# Shaping a minibinder against PilM

Target, PilM from Enterobacteriaceae: MGWFFSLLLIFLSIGSYYLTDNNNQTIQRMKLLPAKQEAIEFVHFANVINDYLYKYPDKRNSGGTLTSEQIGITPVYDIHHIIYGKRVYIWSADTEGLMSALQQQTKHSAMLGRVKNKKIVDNQGNDMGVPVPSSIPEEAIVLIN

Starting binder, 63 residues: SYIEMLREIMSYFASGEVSFEEVPLSYLRRFLKYARIIHERFMPDDEALARFIRRLERYLAQQ

Folding the sequences together gives this model.
Amino acid sequence: MGWFFSLLLIFLSIGSYYLTDNNNQTIQRMKLLPAKQEAIEFVHFANVINDYLYKYPDKRNSGGTLTSEQIGITPVYDIHHIIYGKRVYIWSADTEGLMSALQQQTKHSAMLGRVKNKKIVDNQGNDMGVPVPSSIPEEAIVLIN
Amino acid sequence: SYIEMLREIMSYFASGEVSFEEVPLSYLRRFLKYARIIHERFMPDDEALARFIRRLERYLAQQ
Repeated sequence: MGWFFSLLLIFLSIGSYYLTDNNNQTIQRMKLLPAKQEAIEFVHFANVINDYLYKYPDKRNSGGTLTSEQIGITPVYDIHHIIYGKRVYIWSADTEGLMSALQQQTKHSAMLGRVKNKKIVDNQGNDMGVPVPSSIPEEAIVLIN
Repeated sequence: SYIEMLREIMSYFASGEVSFEEVPLSYLRRFLKYARIIHERFMPDDEALARFIRRLERYLAQQ
């Protein structure tokens, strides 16, 4: 009868593994869903700002930020922007899954990076060679238009 | 959509696939922040979401 208890323990271990694996997949999906939605909103926000600056190009020279009335949307997520040196920086604090979701949403844009040591680096760690506005915090995820 | 995202996540808790205890508190607090904003702006009359928000609020108040 000892072999029966050994087989039972093996069977229970296999069942526990599959239940644990399924629960981990659900928890990972719960983390990924908000990140995907934030990435969609992030890119949409970038596109709306770009459309505004196409219509009002003088704002690109004067810099600063656009109001929600000028942009026409208020993001749900904490997505920020600044116009600096005629560039538009769209940025957000680093959150789990956001960089991966943005890489997918932008099809691995070369203009997507992260602030490291007061520089914006791409996904290969290379300096993107642009000035970093002081308002953008370390580790932030940045898309440059 | 925000609505589809929220309904899917809520369904995991409603079905019992996931409990609040299995999820990091930092995630739950961030989720609550954005769920409140989405509820107020896009779904103010959704009672299922309102009940879920209150349930999550009660849980987090005990932590």

The site on PilM combines a helical stretch, from Asn22 to Glu41, with a loop running from Thr74 to Asp78. The binder's first helix lies mainly along the helical stretch, and its second covers the loop. All structures and outcomes here are computed rather than measured, so experiments might disagree.

Each variant makes one replacement in the incumbent, the best design so far, and is judged against it.

## The binder's connecting loop and flanking helices

Binder Glu22, in the connecting loop, hydrogen-bonds to PilM's Asn23. Is E22T bad news for binding?

Result: Yes, predicted binding suffers. Thr22 only grazes PilM's Phe5, the binder shifts, and contacts elsewhere drop away, including binder Glu8's salt bridge to the target's Arg29. Threonine may be too short to reach Asn23.

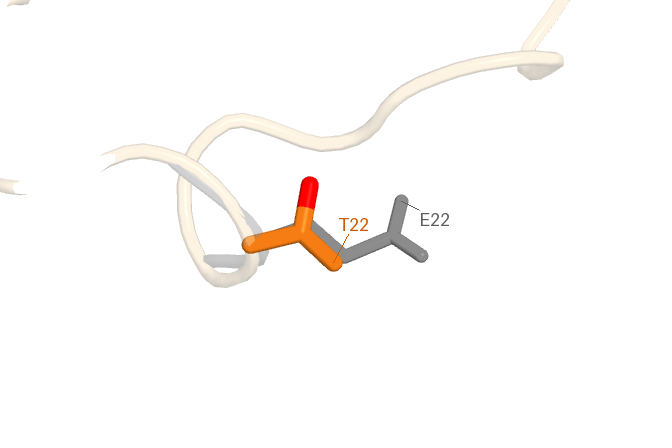
E22T, with the old side chain gray and the new one orange; target residues, blue in close-ups, are not drawn here. Throughout, dashed lines are the polar contacts of just the one model drawn; the text goes by what most predictions agree on, which may be fewer bonds.

Binder Tyr12, on the first helix, rests against PilM's Thr26 and Met30 and hydrogen-bonds to its Arg29. True or false: Y12A costs some binding?

Result: True, much of the predicted binding is lost. The binder can no longer be placed reliably, probably because a methyl group cannot cover the surface that the ring does.

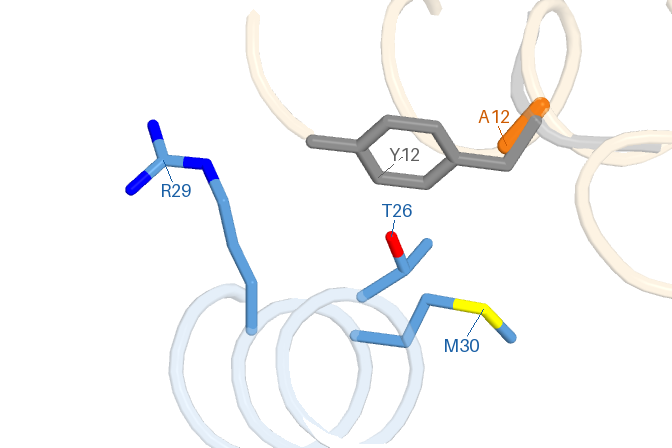
Y12A beside PilM's Thr26, Arg29 and Met30.

Binder Lys33, on the second helix, forms a salt bridge with PilM's Asp78. Does K33R push affinity up or down?

Result: Down, in the prediction. Arg33 keeps the bridge, but binder Glu8 loses its own, and binder Arg30 leaves the target's Thr95. The broader charged group may unsettle the fit elsewhere.

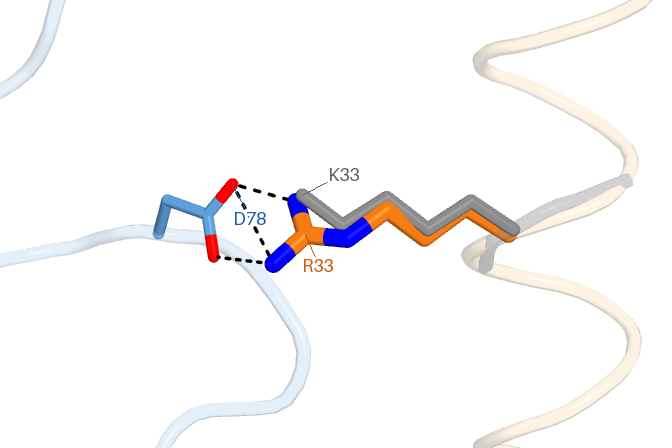
K33R beside PilM's Asp78.

Binder Phe13, on the first helix, lies against PilM's Met30. How does F13M affect the bound state?

Result: The modelled bound state is greatly destabilised, with no dependable arrangement. Methionine is hydrophobic too, but its flexible chain may be a poor substitute for a flat ring.

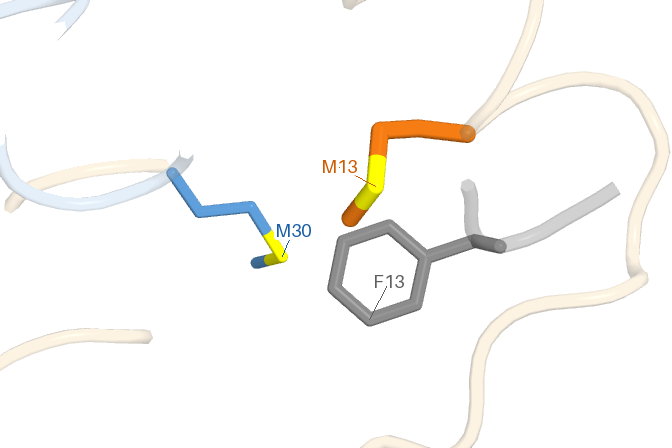
F13M beside PilM's Met30.

Binder Ile37, on the second helix, presses against PilM's Val76. Is I37L bad news for binding?

Result: Yes, computed binding weakens. Leu37 hardly meets Val76, and binder Tyr34 loses its hydrogen bond to the target's Asp78. The two side chains are the same size, so the position of the branch probably matters.

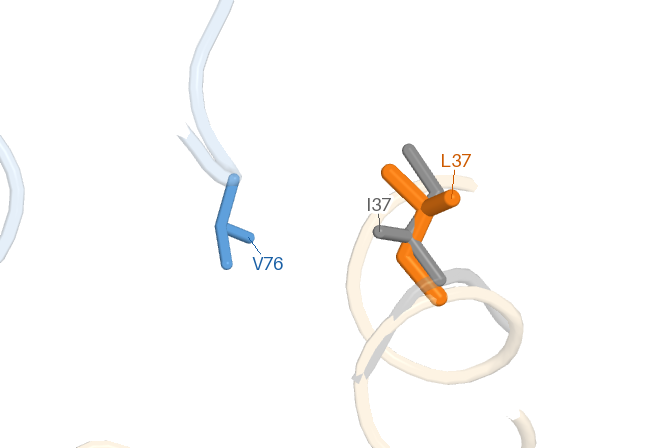
I37L beside PilM's Val76.

F13W enlarges the binder ring that meets PilM's Met30. True or false: it costs some binding?

Result: True, predicted binding falls sharply, and the binder's placement becomes uncertain. Being aromatic is apparently not enough, and tryptophan may be too large for the space.

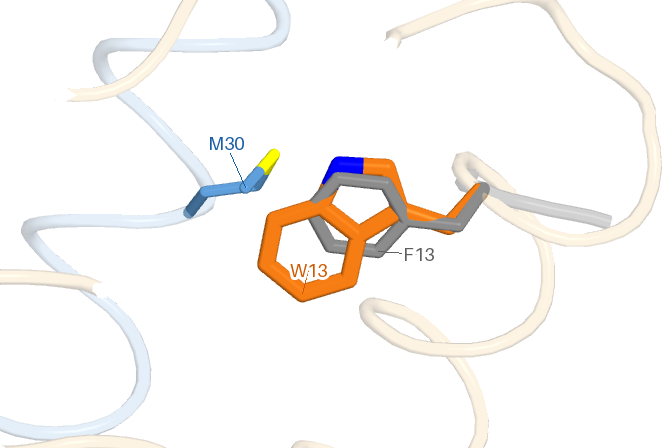
F13W beside PilM's Met30.

Binder Glu17, in the connecting loop, brushes PilM's Asn23 and Thr26. Does E17I move affinity up or down?

Result: Far down, by prediction, and no convincing complex emerges. Such light contacts do not explain so large a loss, though the loop may need glutamate's charge or flexibility.

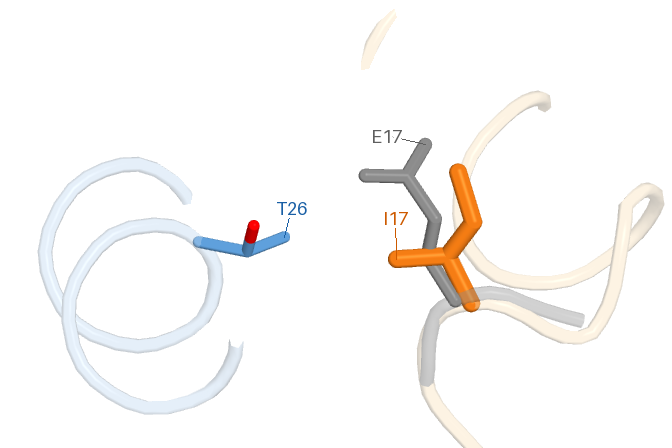
E17I beside PilM's Thr26.

## The second helix over PilM's Val76

Binder Ile38 sits against PilM's Val76. What does I38W do to the bound state?

Result: The modelled bound state is destabilised. Despite its size, Trp38 only skims Val76, and contacts are lost as far away as binder Tyr2 and Met5 on the first helix. The bulky ring probably disturbs how the helices sit.

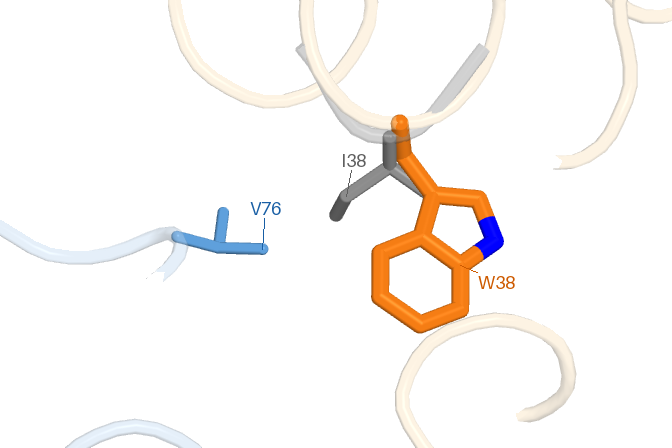
I38W beside PilM's Val76.

Binder Tyr34 lies against PilM's Val76 and Tyr77 and hydrogen-bonds to its Asp78. Is Y34Q bad news for binding?

Result: No, good news: predicted binding rises, and this variant becomes the incumbent. Gln34 still meets Val76 and Tyr77, although the hydrogen bond goes and binder Phe42 leaves Val76. These contacts do not explain the gain, but a slimmer side chain may let the binder settle better.

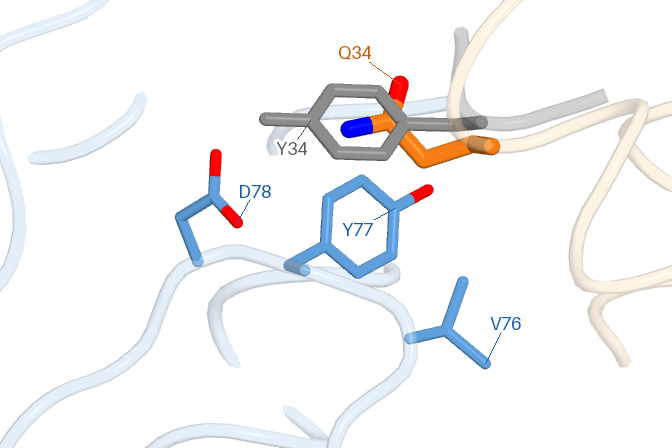
Y34Q beside PilM's Val76, Tyr77 and Asp78.

## Along PilM's helical stretch

With Y34Q carried forward, binder Glu17 rests on PilM's Thr26, hydrogen-bonds to it, and uses its own backbone to bond to the target's Asn23. True or false: E17Y costs some binding?

Result: True, the predicted loss is large, leaving no trustworthy placement. Tyrosine, like isoleucine, probably cannot reproduce glutamate's polar fit in this loop.

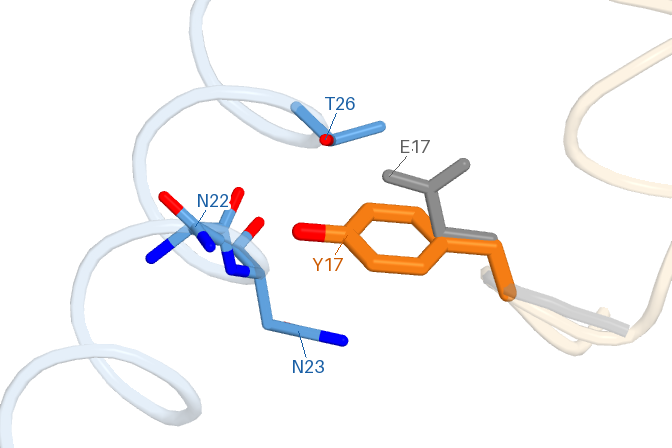
E17Y beside PilM's Asn22, Asn23 and Thr26.

Binder Glu8, on the first helix, lies along PilM's Arg29 and Leu33, forming a salt bridge with the arginine. Does E8W send affinity up or down?

Result: Steeply down, in the model, with no reliable complex. A large hydrophobic surface seems unable to make up for the missing charge pair.

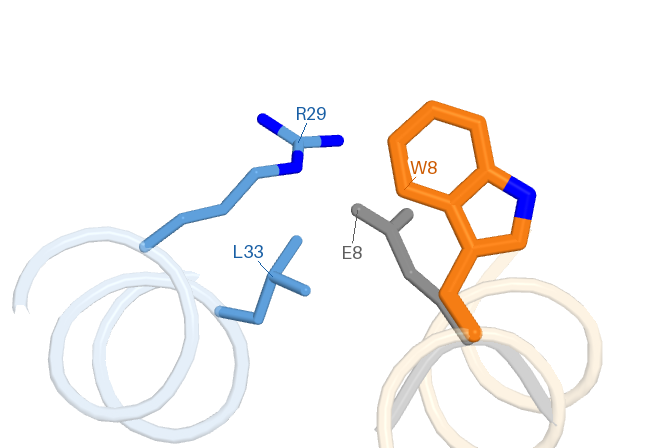
E8W beside PilM's Arg29 and Leu33.

Ser1, at the binder's N-terminal tip, makes only glancing contact with PilM's Gln37. How does S1L affect the bound state?

Result: The computed bound state is destabilised. Leu1 merely brushes the target's Gln37 and Ile40, so it may add hydrophobic surface with nowhere to bury it.

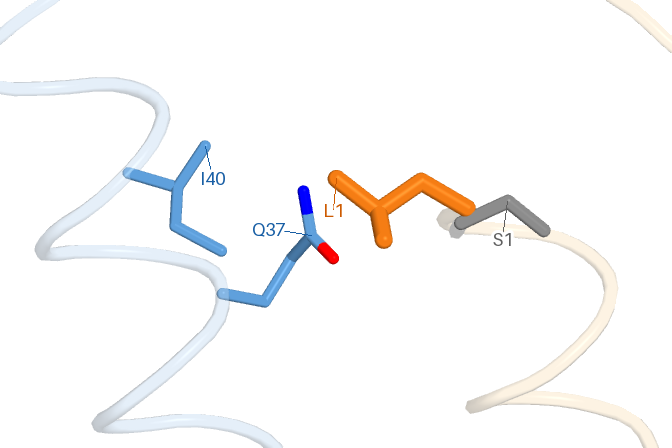
S1L beside PilM's Gln37 and Ile40.

F13I puts a branched side chain in place of the binder ring on PilM's Met30. Is that bad news for binding?

Result: Yes, predicted binding suffers badly, and the binder finds no clear position. With methionine and tryptophan also failing, the likely requirement is phenylalanine's particular size and shape.

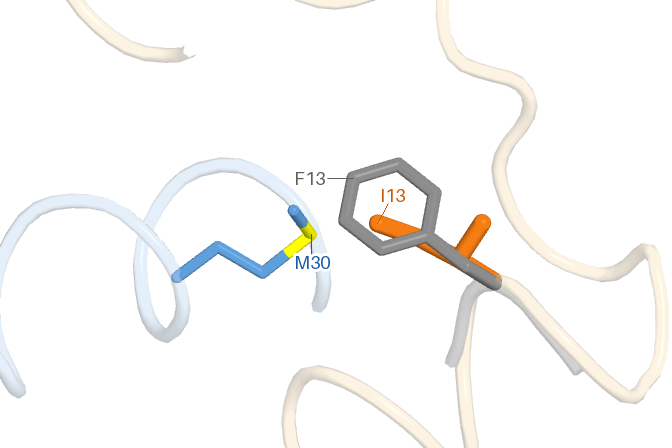
F13I beside PilM's Met30.

Binder Tyr2, at the start of the first helix, touches PilM's Gln37, Val76 and Tyr77 and hydrogen-bonds to its Glu41. True or false: Y2L costs some binding?

Result: False, it gains predicted binding, and the new incumbent carries both Y2L and Y34Q. Leu2 keeps the same packing partners and gives up the Glu41 bond, while its backbone hydrogen-bonds to Gln37. Binder Val18 loses contact with the target's Thr26. The smaller side chain may let the helix end sit closer.

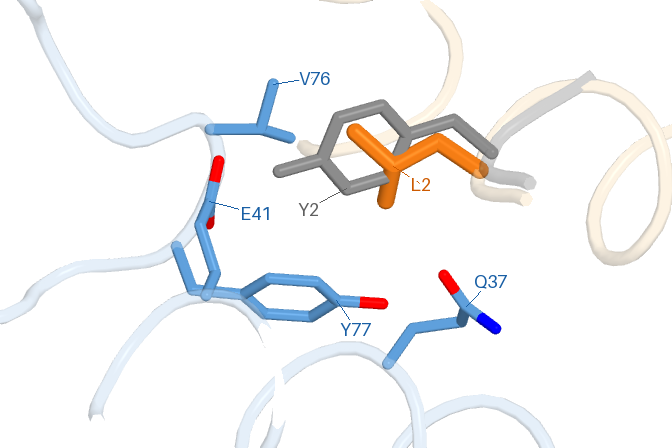
Y2L beside PilM's Gln37, Glu41, Val76 and Tyr77.

Binder Ser1 still only grazes PilM's Gln37. Does S1R push affinity up or down?

Result: Far down, as modelled. Arg1 scarcely reaches Gln37, and binder Leu2 loses its backbone bond to that residue, although binder Tyr12 regains a hydrogen bond to the target's Arg29. As with leucine, a larger residue may disturb the tip while adding little contact.

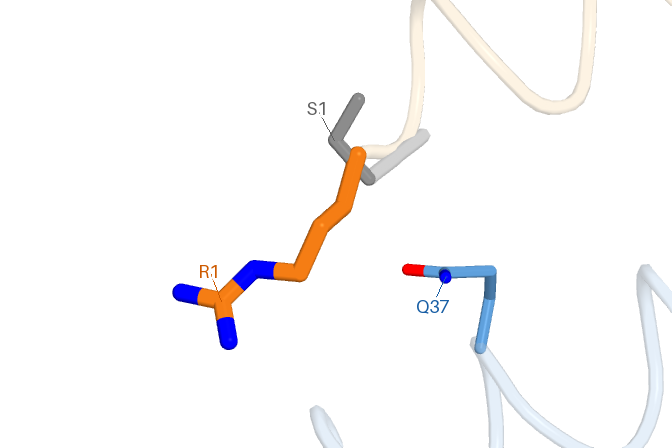
S1R beside PilM's Gln37.

E8R reverses the charge of the binder residue that pairs with PilM's Arg29 and touches its Leu33. What happens to the bound state?

Result: It is predicted to be severely destabilised, with no credible placement. Repulsion from Arg29 is likely, and together with E8W this suggests that the negative charge matters.

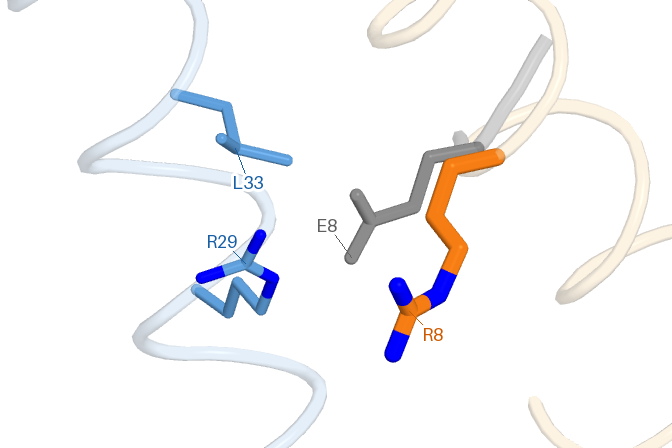
E8R beside PilM's Arg29 and Leu33.

## Where both helices meet PilM's Val76 and Tyr77

Binder Gln34 rests on PilM's Val76 and Tyr77. Is Q34Y, which restores the starting residue, bad news for binding?

Result: Yes, predicted binding suffers greatly, and no dependable complex forms. Tyr34 is tolerated in a binder with Tyr2 but not in one with Leu2. Both positions touch the same patch, so leucine's benefit appears to depend on what occupies position 34.

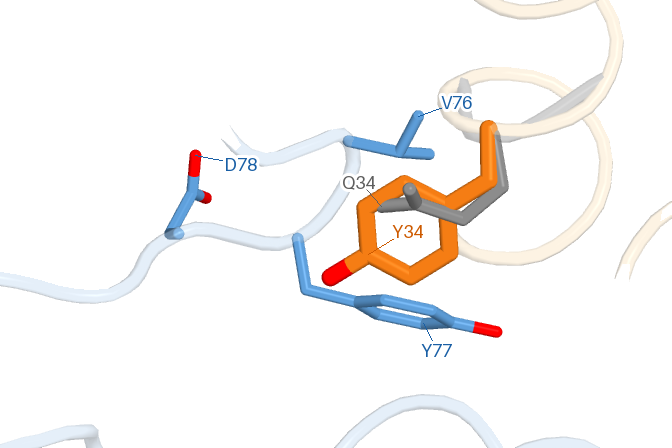
Q34Y beside PilM's Val76, Tyr77 and Asp78.

Binder Leu2 nestles among PilM's Gln37, Val76 and Tyr77, with its backbone bonded to Gln37. True or false: L2T costs some binding?

Result: True, computed binding drops heavily, and the binder's position is unresolved. Threonine is shorter and more polar, and probably cannot span the target's helix and loop.

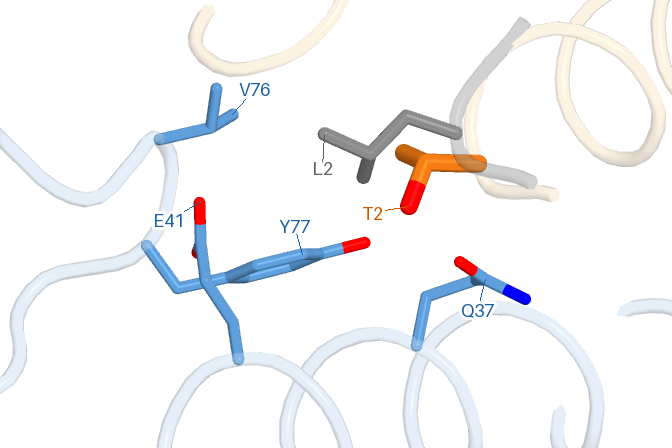
L2T beside PilM's Gln37, Glu41, Val76 and Tyr77.

L2V offers those same PilM residues a smaller hydrophobic side chain than the binder's leucine. Does affinity go up or down?

Result: Sharply down, by prediction, again without a reliable complex. Polarity alone is therefore unlikely to explain threonine's result. Both residues are short and branch next to the backbone, which may limit their reach and suit the helix poorly.

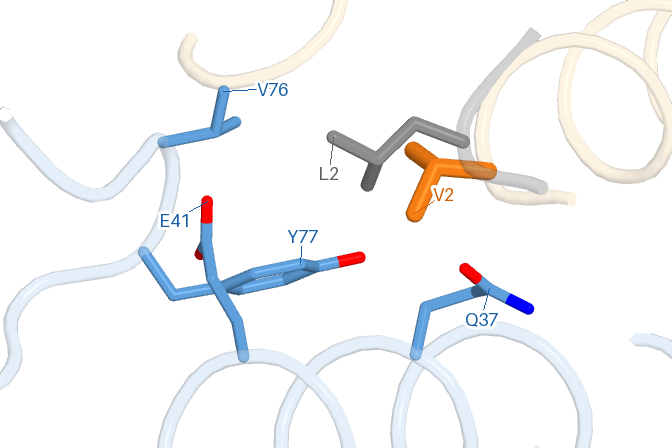
L2V beside PilM's Gln37, Glu41, Val76 and Tyr77.

## The whole interface

The best design carries Y2L and Y34Q. It is predicted to bind far better than the starting binder, and its interface is modelled with confidence.

Final binder: SLIEMLREIMSYFASGEVSFEEVPLSYLRRFLKQARIIHERFMPDDEALARFIRRLERYLAQQ

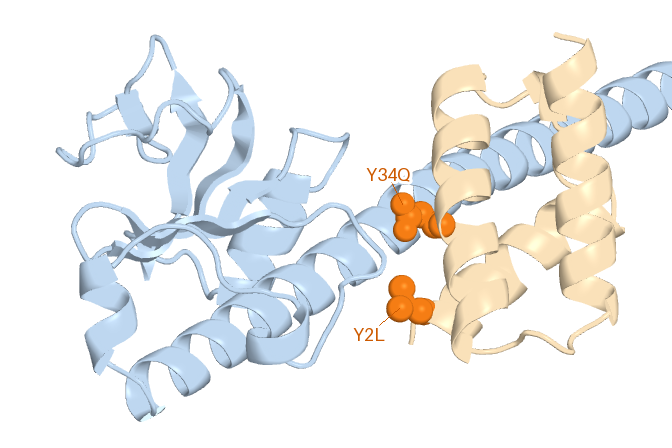
The final complex, with PilM pale blue, the binder pale orange, and the side chains changed by Y2L and Y34Q as orange spheres.

What does PilM want from a binder? Along its helical stretch, the predictions favor a hydrophobic face: binder Met5 and Ile9 over the target's Leu33 and Pro34, and binder Tyr12, Phe13 and Tyr27 around its Met30. Positions 5, 9 and 27 are untested, so their importance is inferred from contacts alone. The predictions also favor glutamate at binder position 8, opposite PilM's Arg29, and at loop positions 17 and 22.

At PilM's Val76 and Tyr77, the favored binder pairing is Leu2 with Gln34. Binder Ile37 and Ile38 also cover Val76, and binder Lys33 pairs with the target's Asp78.

The predictions argue against large residues at the binder's tip, short branched ones at position 2, tryptophan at 38, and tyrosine at 34 alongside Leu2. They also disfavor removing the charge at 8 or 17, or the ring at 12 or 13. Even conservative replacements such as I37L, K33R and F13W lower predicted binding, so exact shape appears to matter as well as chemical class.